# Designing a minibinder against a Cryosericum DUF488 family protein

The target was a DUF488 family protein from Cryosericum.

Target sequence: MPKPIQAKRVYEEYSPDDGTRVLVERLWPRGFTRERLHADSWLREIAPTAELRTWYAHDVAKWPEFVTRYTAQFDTQPDLVESLLQIARHGPLTLLYAAKDTEHNSALVLLNYLKGQLKAR

Starting binder sequence: MKEVIKEIKKLIKEYKKEVKKLEAEAKKKLKEVKKKSERAVQAFLLAYTLVLFEIYRKYLRKVKKVIKAAQ

Backbone model:
């Protein structure tokens, strides 16, 4: 099996095939204990900055610019990105998020960025 | 019974080999990461720990599958 990398909402069912599960939200999801979330790590620093989140304000028309700005944030965090790539090279990686919009959210931006980095390397 | 034990011993050997390979890679990379910052070291060590857990989980599942198939 290829080593999958995916994003899952925290409300989706846990699977042992998820591999390493990393929460990529700035805030802990309401109503979740550590046991129920099954997150191996909480990497809140990779989430969009407060400034970027406030500017975006869930405005889908801003999505292309959001992708550009959030991707630029990763350039300032090479060690965090490399940590996630190291995990993904050795097994499945699942990015956990709580956002309602499953098509336009920060976890998908990070997911696509990591997939691109794995292909280039 | 002898076949089950033989297969489990093979899996343990493969697990040890994979861990040893990871440790060698980690030693080399840690030398470079230490030159950067404390934050980089912390991020690296956490990632290394998580990879060790995934290797362990992978082989534990394989061992359980072998035992279950023998029942």
């Amino acid at each position: 099996m290829p080593k999958p990398i995916q994003a899952k909402r925290v409300y989706e069912e846990y699977s042992p095939d998820d591999g390493t599960r990393v929460l990529v939200e700035r805030l802990w999801p309401r109503g979740f204990t550590r046991e129920r979330l099954h997150a191996d790590s909480w990497l809140r620093e990779i989430a969009p900055t407060a400034e970027l989140r406030t500017w975006y304000a869930h405005d889908v028309a801003k999505w292309p610019e959001f992708v550009t700005r959030y991707t630029a944030q990763f350039d300032t965090q090479p060690d965090l990105v490399e940590s996630l790539l190291q995990i993904a090279r050795h097994g499945p990686l699942t990015l956990l998020y709580a956002a309602k919009d499953t098509e336009h959210n920060s976890a998908l931006v990070l997911l696509n960025y990591l997939k691109g980095q794995l292909k280039a390397r | 019974m002898k076949e089950v034990i033989k297969e489990i011993k093979k899996l343990i050997k493969e697990y040890k080999k994979e861990v040893k390979k990871l440790e060698a890679e980690a030693k080399k990379k840690l030398k470079e990461v230490k030159k950067k910052s404390e934050r980089a070291v912390q991020a690296f060590l956490l990632a290394y720990t998580l990879v060790l857990f995934e290797i362990y989980r992978k082989y534990l599942r394989k061992v359980k599958k072998v035992i279950k198939a023998a029942q």

All structures and binding effects described here came from computation, not from measurement.

## The binder's second helix

The first round set L50I, in the binder's second helix, against the starting design: the variant was predicted to bind more weakly. Neither version could be placed reliably on the target, so no contact explained the loss. The starting design remained the parent sequence, the best design so far and the basis of the next edit.

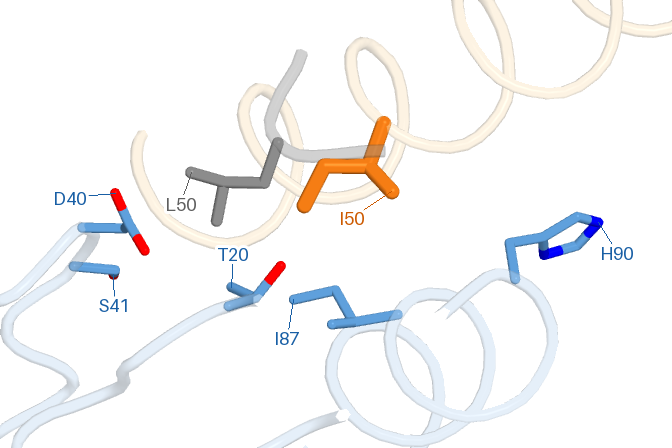
L50I is shown with the old side chain in gray, the new one in orange, and target residues Thr20, Asp40, Ser41, Ile87 and His90 in blue. Each close-up shows one of several predicted models, with close polar atoms joined by dashes; the text goes by what most predictions agree on, which may be fewer bonds.

R61L, farther along the same helix, was flagged as probably making no difference to affinity. Replacing the charged arginine with a hydrophobic leucine left the binding mode unresolved, and Arg61 was retained.

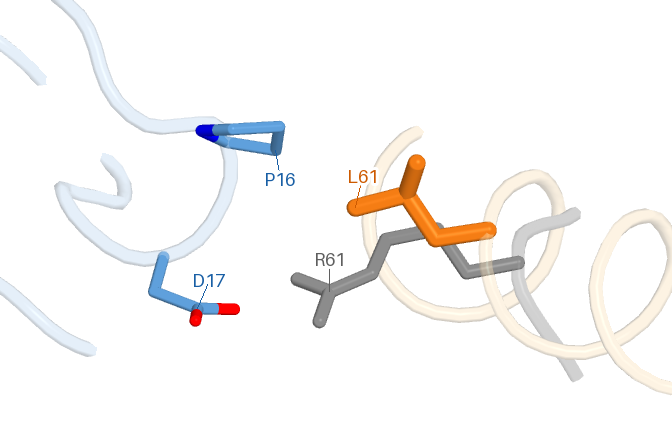
R61L is shown with target residues Pro16 and Asp17.

The V51T variant was assessed against the parent sequence, and its predicted binding was judged worse. Threonine kept the shape of valine while trading a methyl group for a hydroxyl. This hinted at a preference for a nonpolar side chain, although there was no dependable complex to support the inference.

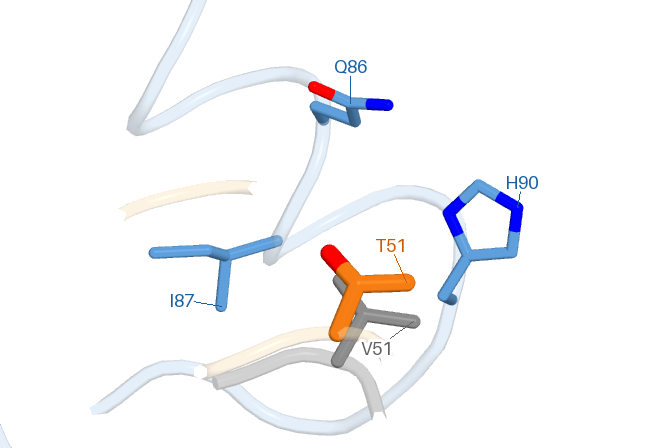
V51T is shown with target residues Gln86, Ile87 and His90.

According to the model, A40L probably impaired recognition of the target. The binder's placement was uncertain with either the small alanine or the bulkier leucine, leaving the cause unknown.

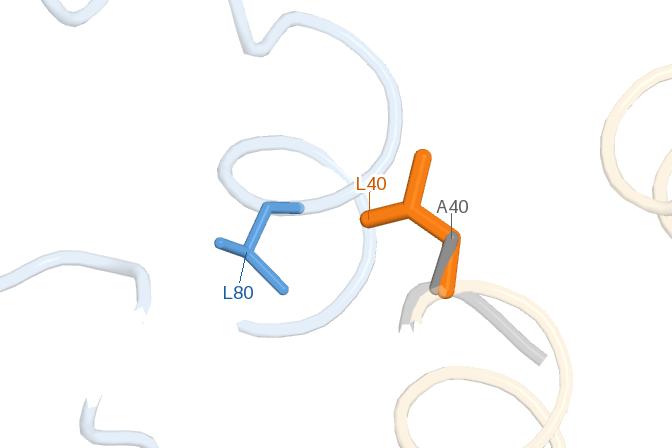
A40L is shown with target residue Leu80, the old binder superimposed on the new pose.

The A40K variant underperformed the parent sequence in predicted binding. A long, positively charged side chain also failed to settle the binder on the target, so there were again no contacts to interpret. Ala40 stayed.

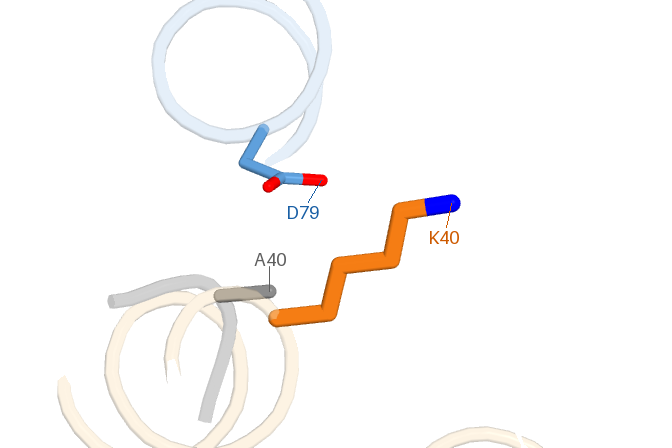
A40K is shown with target residue Asp79.

What F44A produced was tighter predicted binding. The binder now adopted a well-defined position, in which Ala44 only grazed target Ser83. Since alanine contributed so little contact, the benefit probably came from removing a phenyl ring that had kept the helix from lying against the target. The F44A variant became the parent sequence.

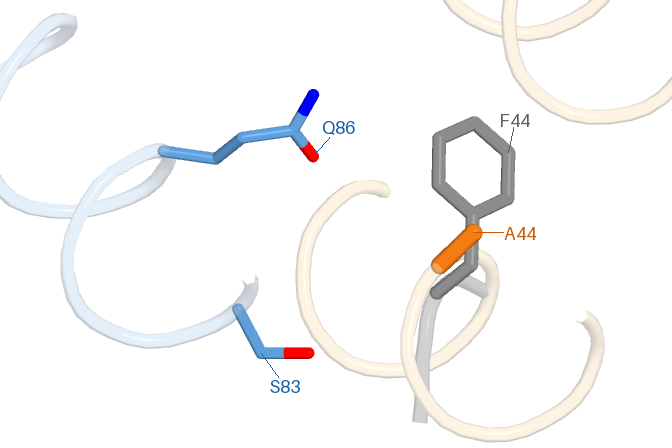
F44A is shown with target residues Ser83 and Gln86.

## The surfaces around target Ile87 and Asp79

L50I was then compared with this new parent sequence, and the variant was predicted to bind far more weakly. Binder Leu50 had nestled against target Thr20, Asp40, Ser41 and Ile87, whereas the isoleucine variant had no reliable placement. The two side chains are equal in size, which suggested that branching next to the backbone fitted this site poorly.

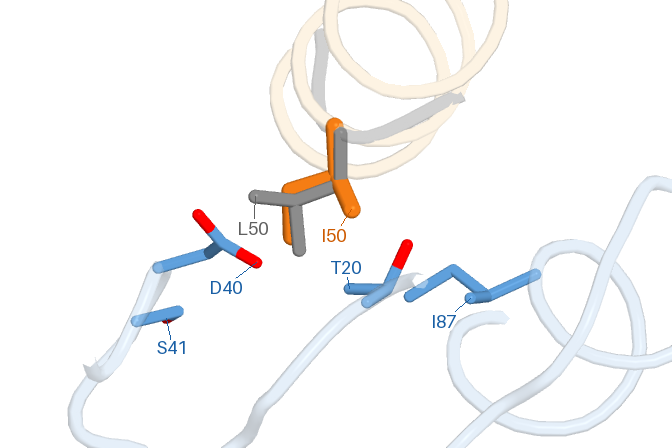
L50I is shown with target residues Thr20, Asp40, Ser41 and Ile87, the variant superimposed on the earlier design's pose.

L50H was flagged for a probable large loss of affinity. The defined binding mode disappeared again, along with the packing that leucine had supplied. A flat, polar imidazole was presumably a poor substitute for an aliphatic side chain beside target Ile87.

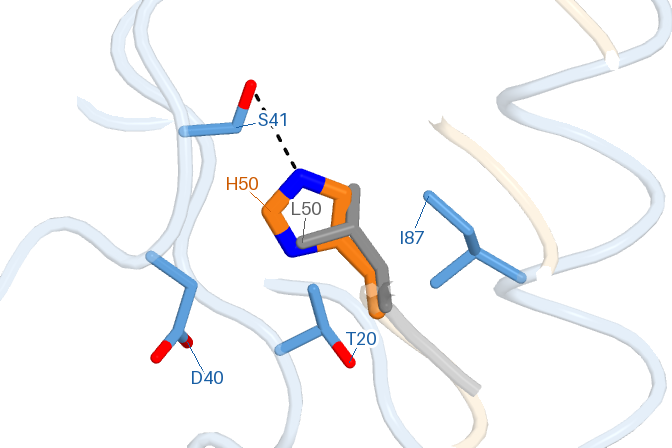
L50H is shown with target residues Thr20, Asp40, Ser41 and Ile87.

When A40S was weighed against the parent sequence, its computed binding was judged about equivalent. Binder Ala40 had made only glancing contact with target Asp79, and serine formed a hydrogen bond to it. Such a bond may do little more than replace bonds to water, and the edit was not carried forward.

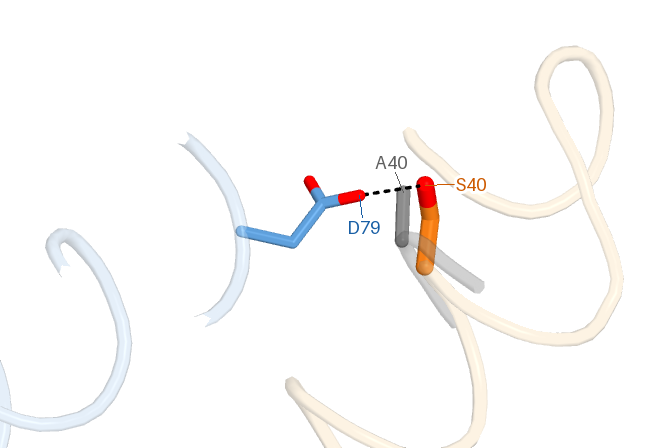
A40S is shown with target residue Asp79.

In the model, L50R probably weakened recognition of the target. Arginine might have paired with target Asp40, one of leucine's packing partners, but no trustworthy arrangement of the complex emerged. The site seemed to favor a fitted nonpolar group over a complementary charge, and Leu50 was kept.

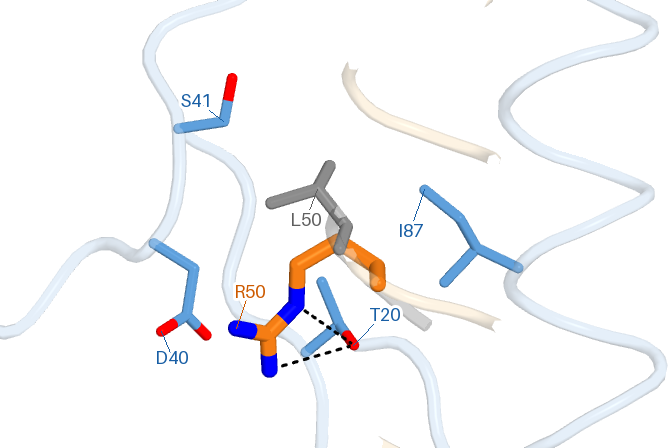
L50R is shown with target residues Thr20, Asp40, Ser41 and Ile87.

## The target loops at Gly19 and Pro92

The predicted binding of the E54Y variant far outperformed that of the parent sequence. Binder Glu54 had merely brushed target Gly19, Thr20 and Pro92, whereas Tyr54 lay against the loop residues Gly19, Gly91 and Pro92. Glycine leaves the backbone accessible and proline offers a nonpolar ring, so this surface plausibly suited a broad aromatic group.

Contacts also appeared elsewhere. Binder Leu22, in the first helix, packed against target His90, binder Arg57 hydrogen-bonded to the backbone of target Gly19, and binder Arg61 rested on target Pro16. The gain may therefore have reflected better seating of the whole binder. E54Y joined F44A in the parent sequence.

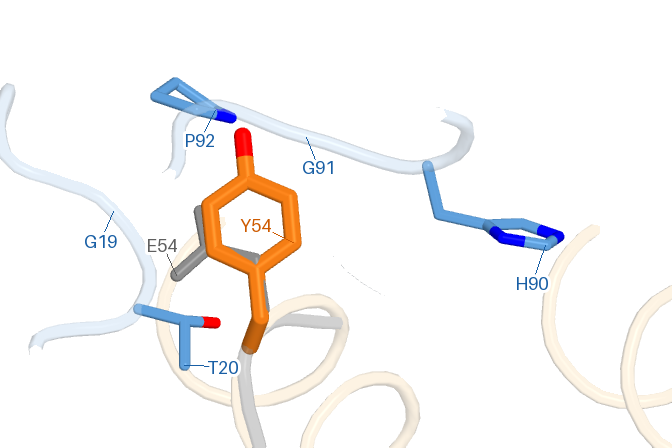
E54Y is shown with target residues Gly19, Thr20, His90, Gly91 and Pro92.

## In and around the contact with the target's Asp79–His90 helix

The effect of V51I was tighter modelled binding. Binder Val51 had packed against target Ile87 and His90, and isoleucine preserved both contacts while reaching Gln86. Its extra carbon probably filled space along the target helix, a reading consistent with the earlier loss from polar threonine. V51I was added to the parent sequence.

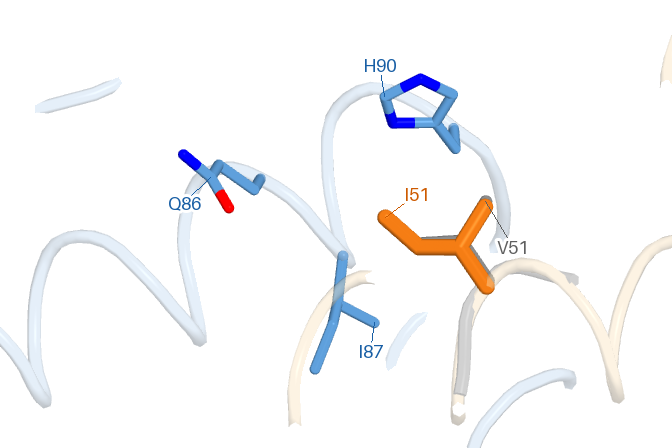
V51I is shown with target residues Gln86, Ile87 and His90.

The next round set A43M against the parent sequence: the two were predicted to bind about equally. Binder Ala43 already touched target Asp79 and made a backbone hydrogen bond with Ser83. Methionine kept these and extended to target Leu80, but the cost of ordering a flexible side chain may have offset the added packing. Alanine was retained.

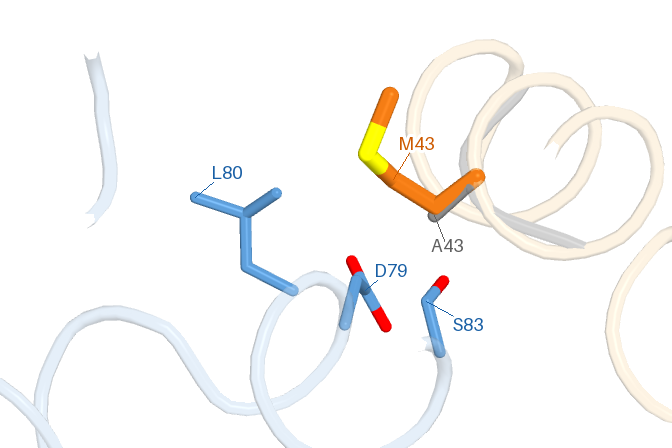
A43M is shown with target residues Asp79, Leu80 and Ser83.

I55Y was flagged as probably neutral for predicted affinity. Binder Ile55 had no persistent contact with the target, while tyrosine both packed against target His90 and hydrogen-bonded to it. The contacts did not explain why this brought no benefit, and the edit was set aside.

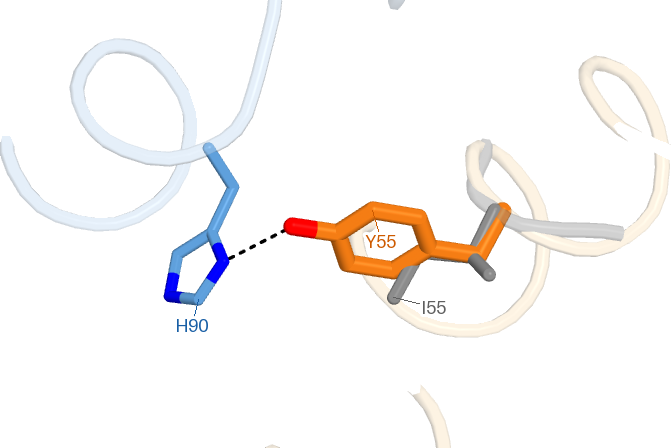
I55Y is shown with target residue His90.

The L60A variant was evaluated next, and its modelled binding was judged comparable to that of the parent sequence. Neither side chain at this second-helix position engaged the target steadily, which probably explained why shortening it mattered so little. Leu60 remained.

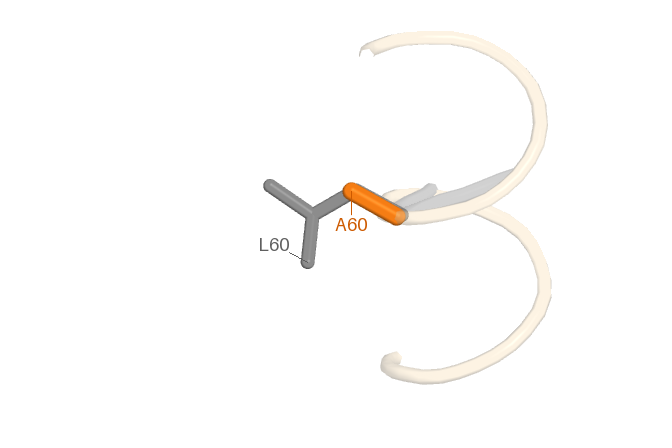
L60A is shown with no target residue close enough to be drawn.

By the model's estimate, A43F probably left recognition of the target unchanged. Phenylalanine preserved alanine's interactions with target Asp79 and Ser83 and added packing against Glu45 and Leu80. Binder Lys36 and Arg39 formed salt bridges with target Asp79 and Glu45, respectively, and binder Ala40 settled against Asp79. As with methionine, more contact at this end of the interface seemed to add little, and the edit was not adopted.

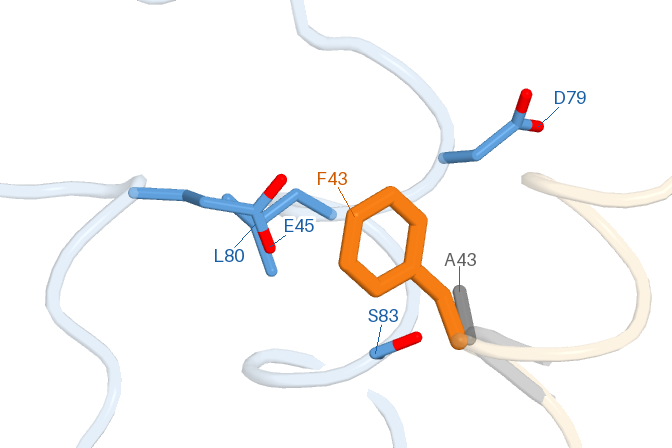
A43F is shown with target residues Glu45, Asp79, Leu80 and Ser83.

## Target Thr20 and the neighboring loops

In predicted binding, the L50F variant fell far short of the parent sequence. Phenylalanine met the same target residues as leucine, namely Thr20, Asp40, Ser41 and Ile87, so the contacts alone did not account for the loss. Taken with the isoleucine, histidine and arginine variants, it suggested that the site required leucine's particular shape as well as its hydrophobicity.

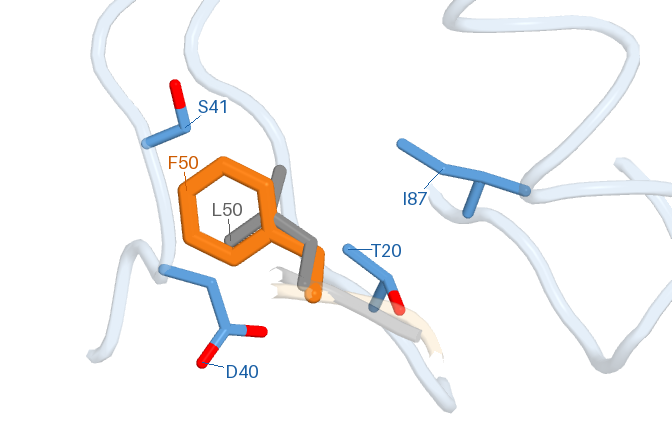
L50F is shown with target residues Thr20, Asp40, Ser41 and Ile87.

What Y54L produced was weaker computed binding. Leucine still lay against target Gly19 and Gly91 but lost tyrosine's contact with Pro92. Since glutamate had also engaged these loops poorly, the aromatic ring was probably what allowed one side chain to span them. Tyr54 was kept.

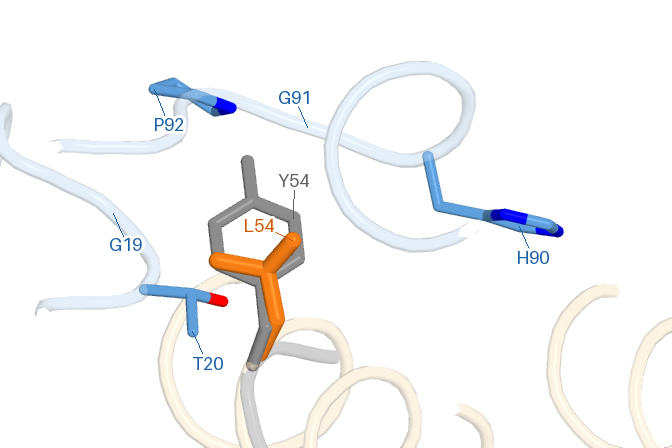
Y54L is shown with target residues Gly19, Thr20, His90, Gly91 and Pro92.

## The interface as a whole

The best design overall carried F44A, V51I and E54Y. It had a confidently modelled interface and was predicted to bind far better than the starting design.

Final binder sequence: MKEVIKEIKKLIKEYKKEVKKLEAEAKKKLKEVKKKSERAVQAALLAYTLILFYIYRKYLRKVKKVIKAAQ

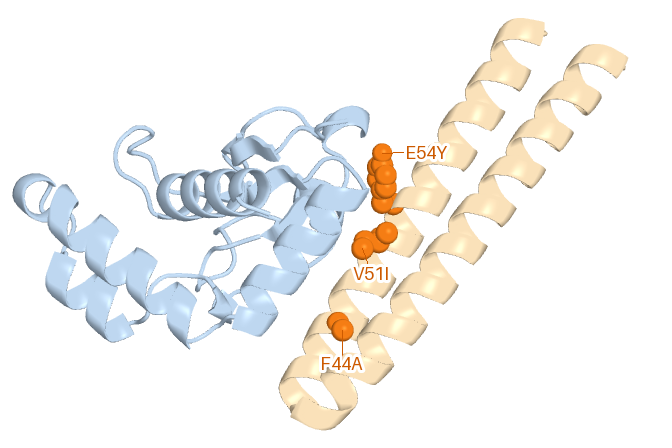
The final complex is shown with the target in pale blue, the binder in pale orange, and the side chains that differ from the start as orange spheres.

The predictions favored a binder whose second helix carried most of the interface through closely fitted side chains. These were leucine at position 50, against target Thr20, Asp40, Ser41 and Ile87; nonpolar isoleucine at 51, along the target helix; and aromatic tyrosine at 54, across the glycine and proline loops. A small residue at 44 appeared to permit close approach, with binder Ala43 and Ala47 meeting target Ser83 and binder Tyr48 resting on target Gln86.

Around this core, binder Leu22 and Glu25 engaged target His90, while binder Lys29, Arg57 and Arg61 formed salt bridges with target Glu82, Asp40 and Asp17, respectively. The individual value of these contacts was not established.

The predictions argued against replacing Leu50, even with another hydrophobic residue, and against phenylalanine at 44 or glutamate or leucine at 54. Threonine at 51 and leucine or lysine at 40 were also disfavored, although they were tried only before the binder had a defined placement. Extra contacts from positions 40, 43 and 55 brought no clear gain, so expected binding appeared to depend more on the fit of the central side chains than on enlarging the interface.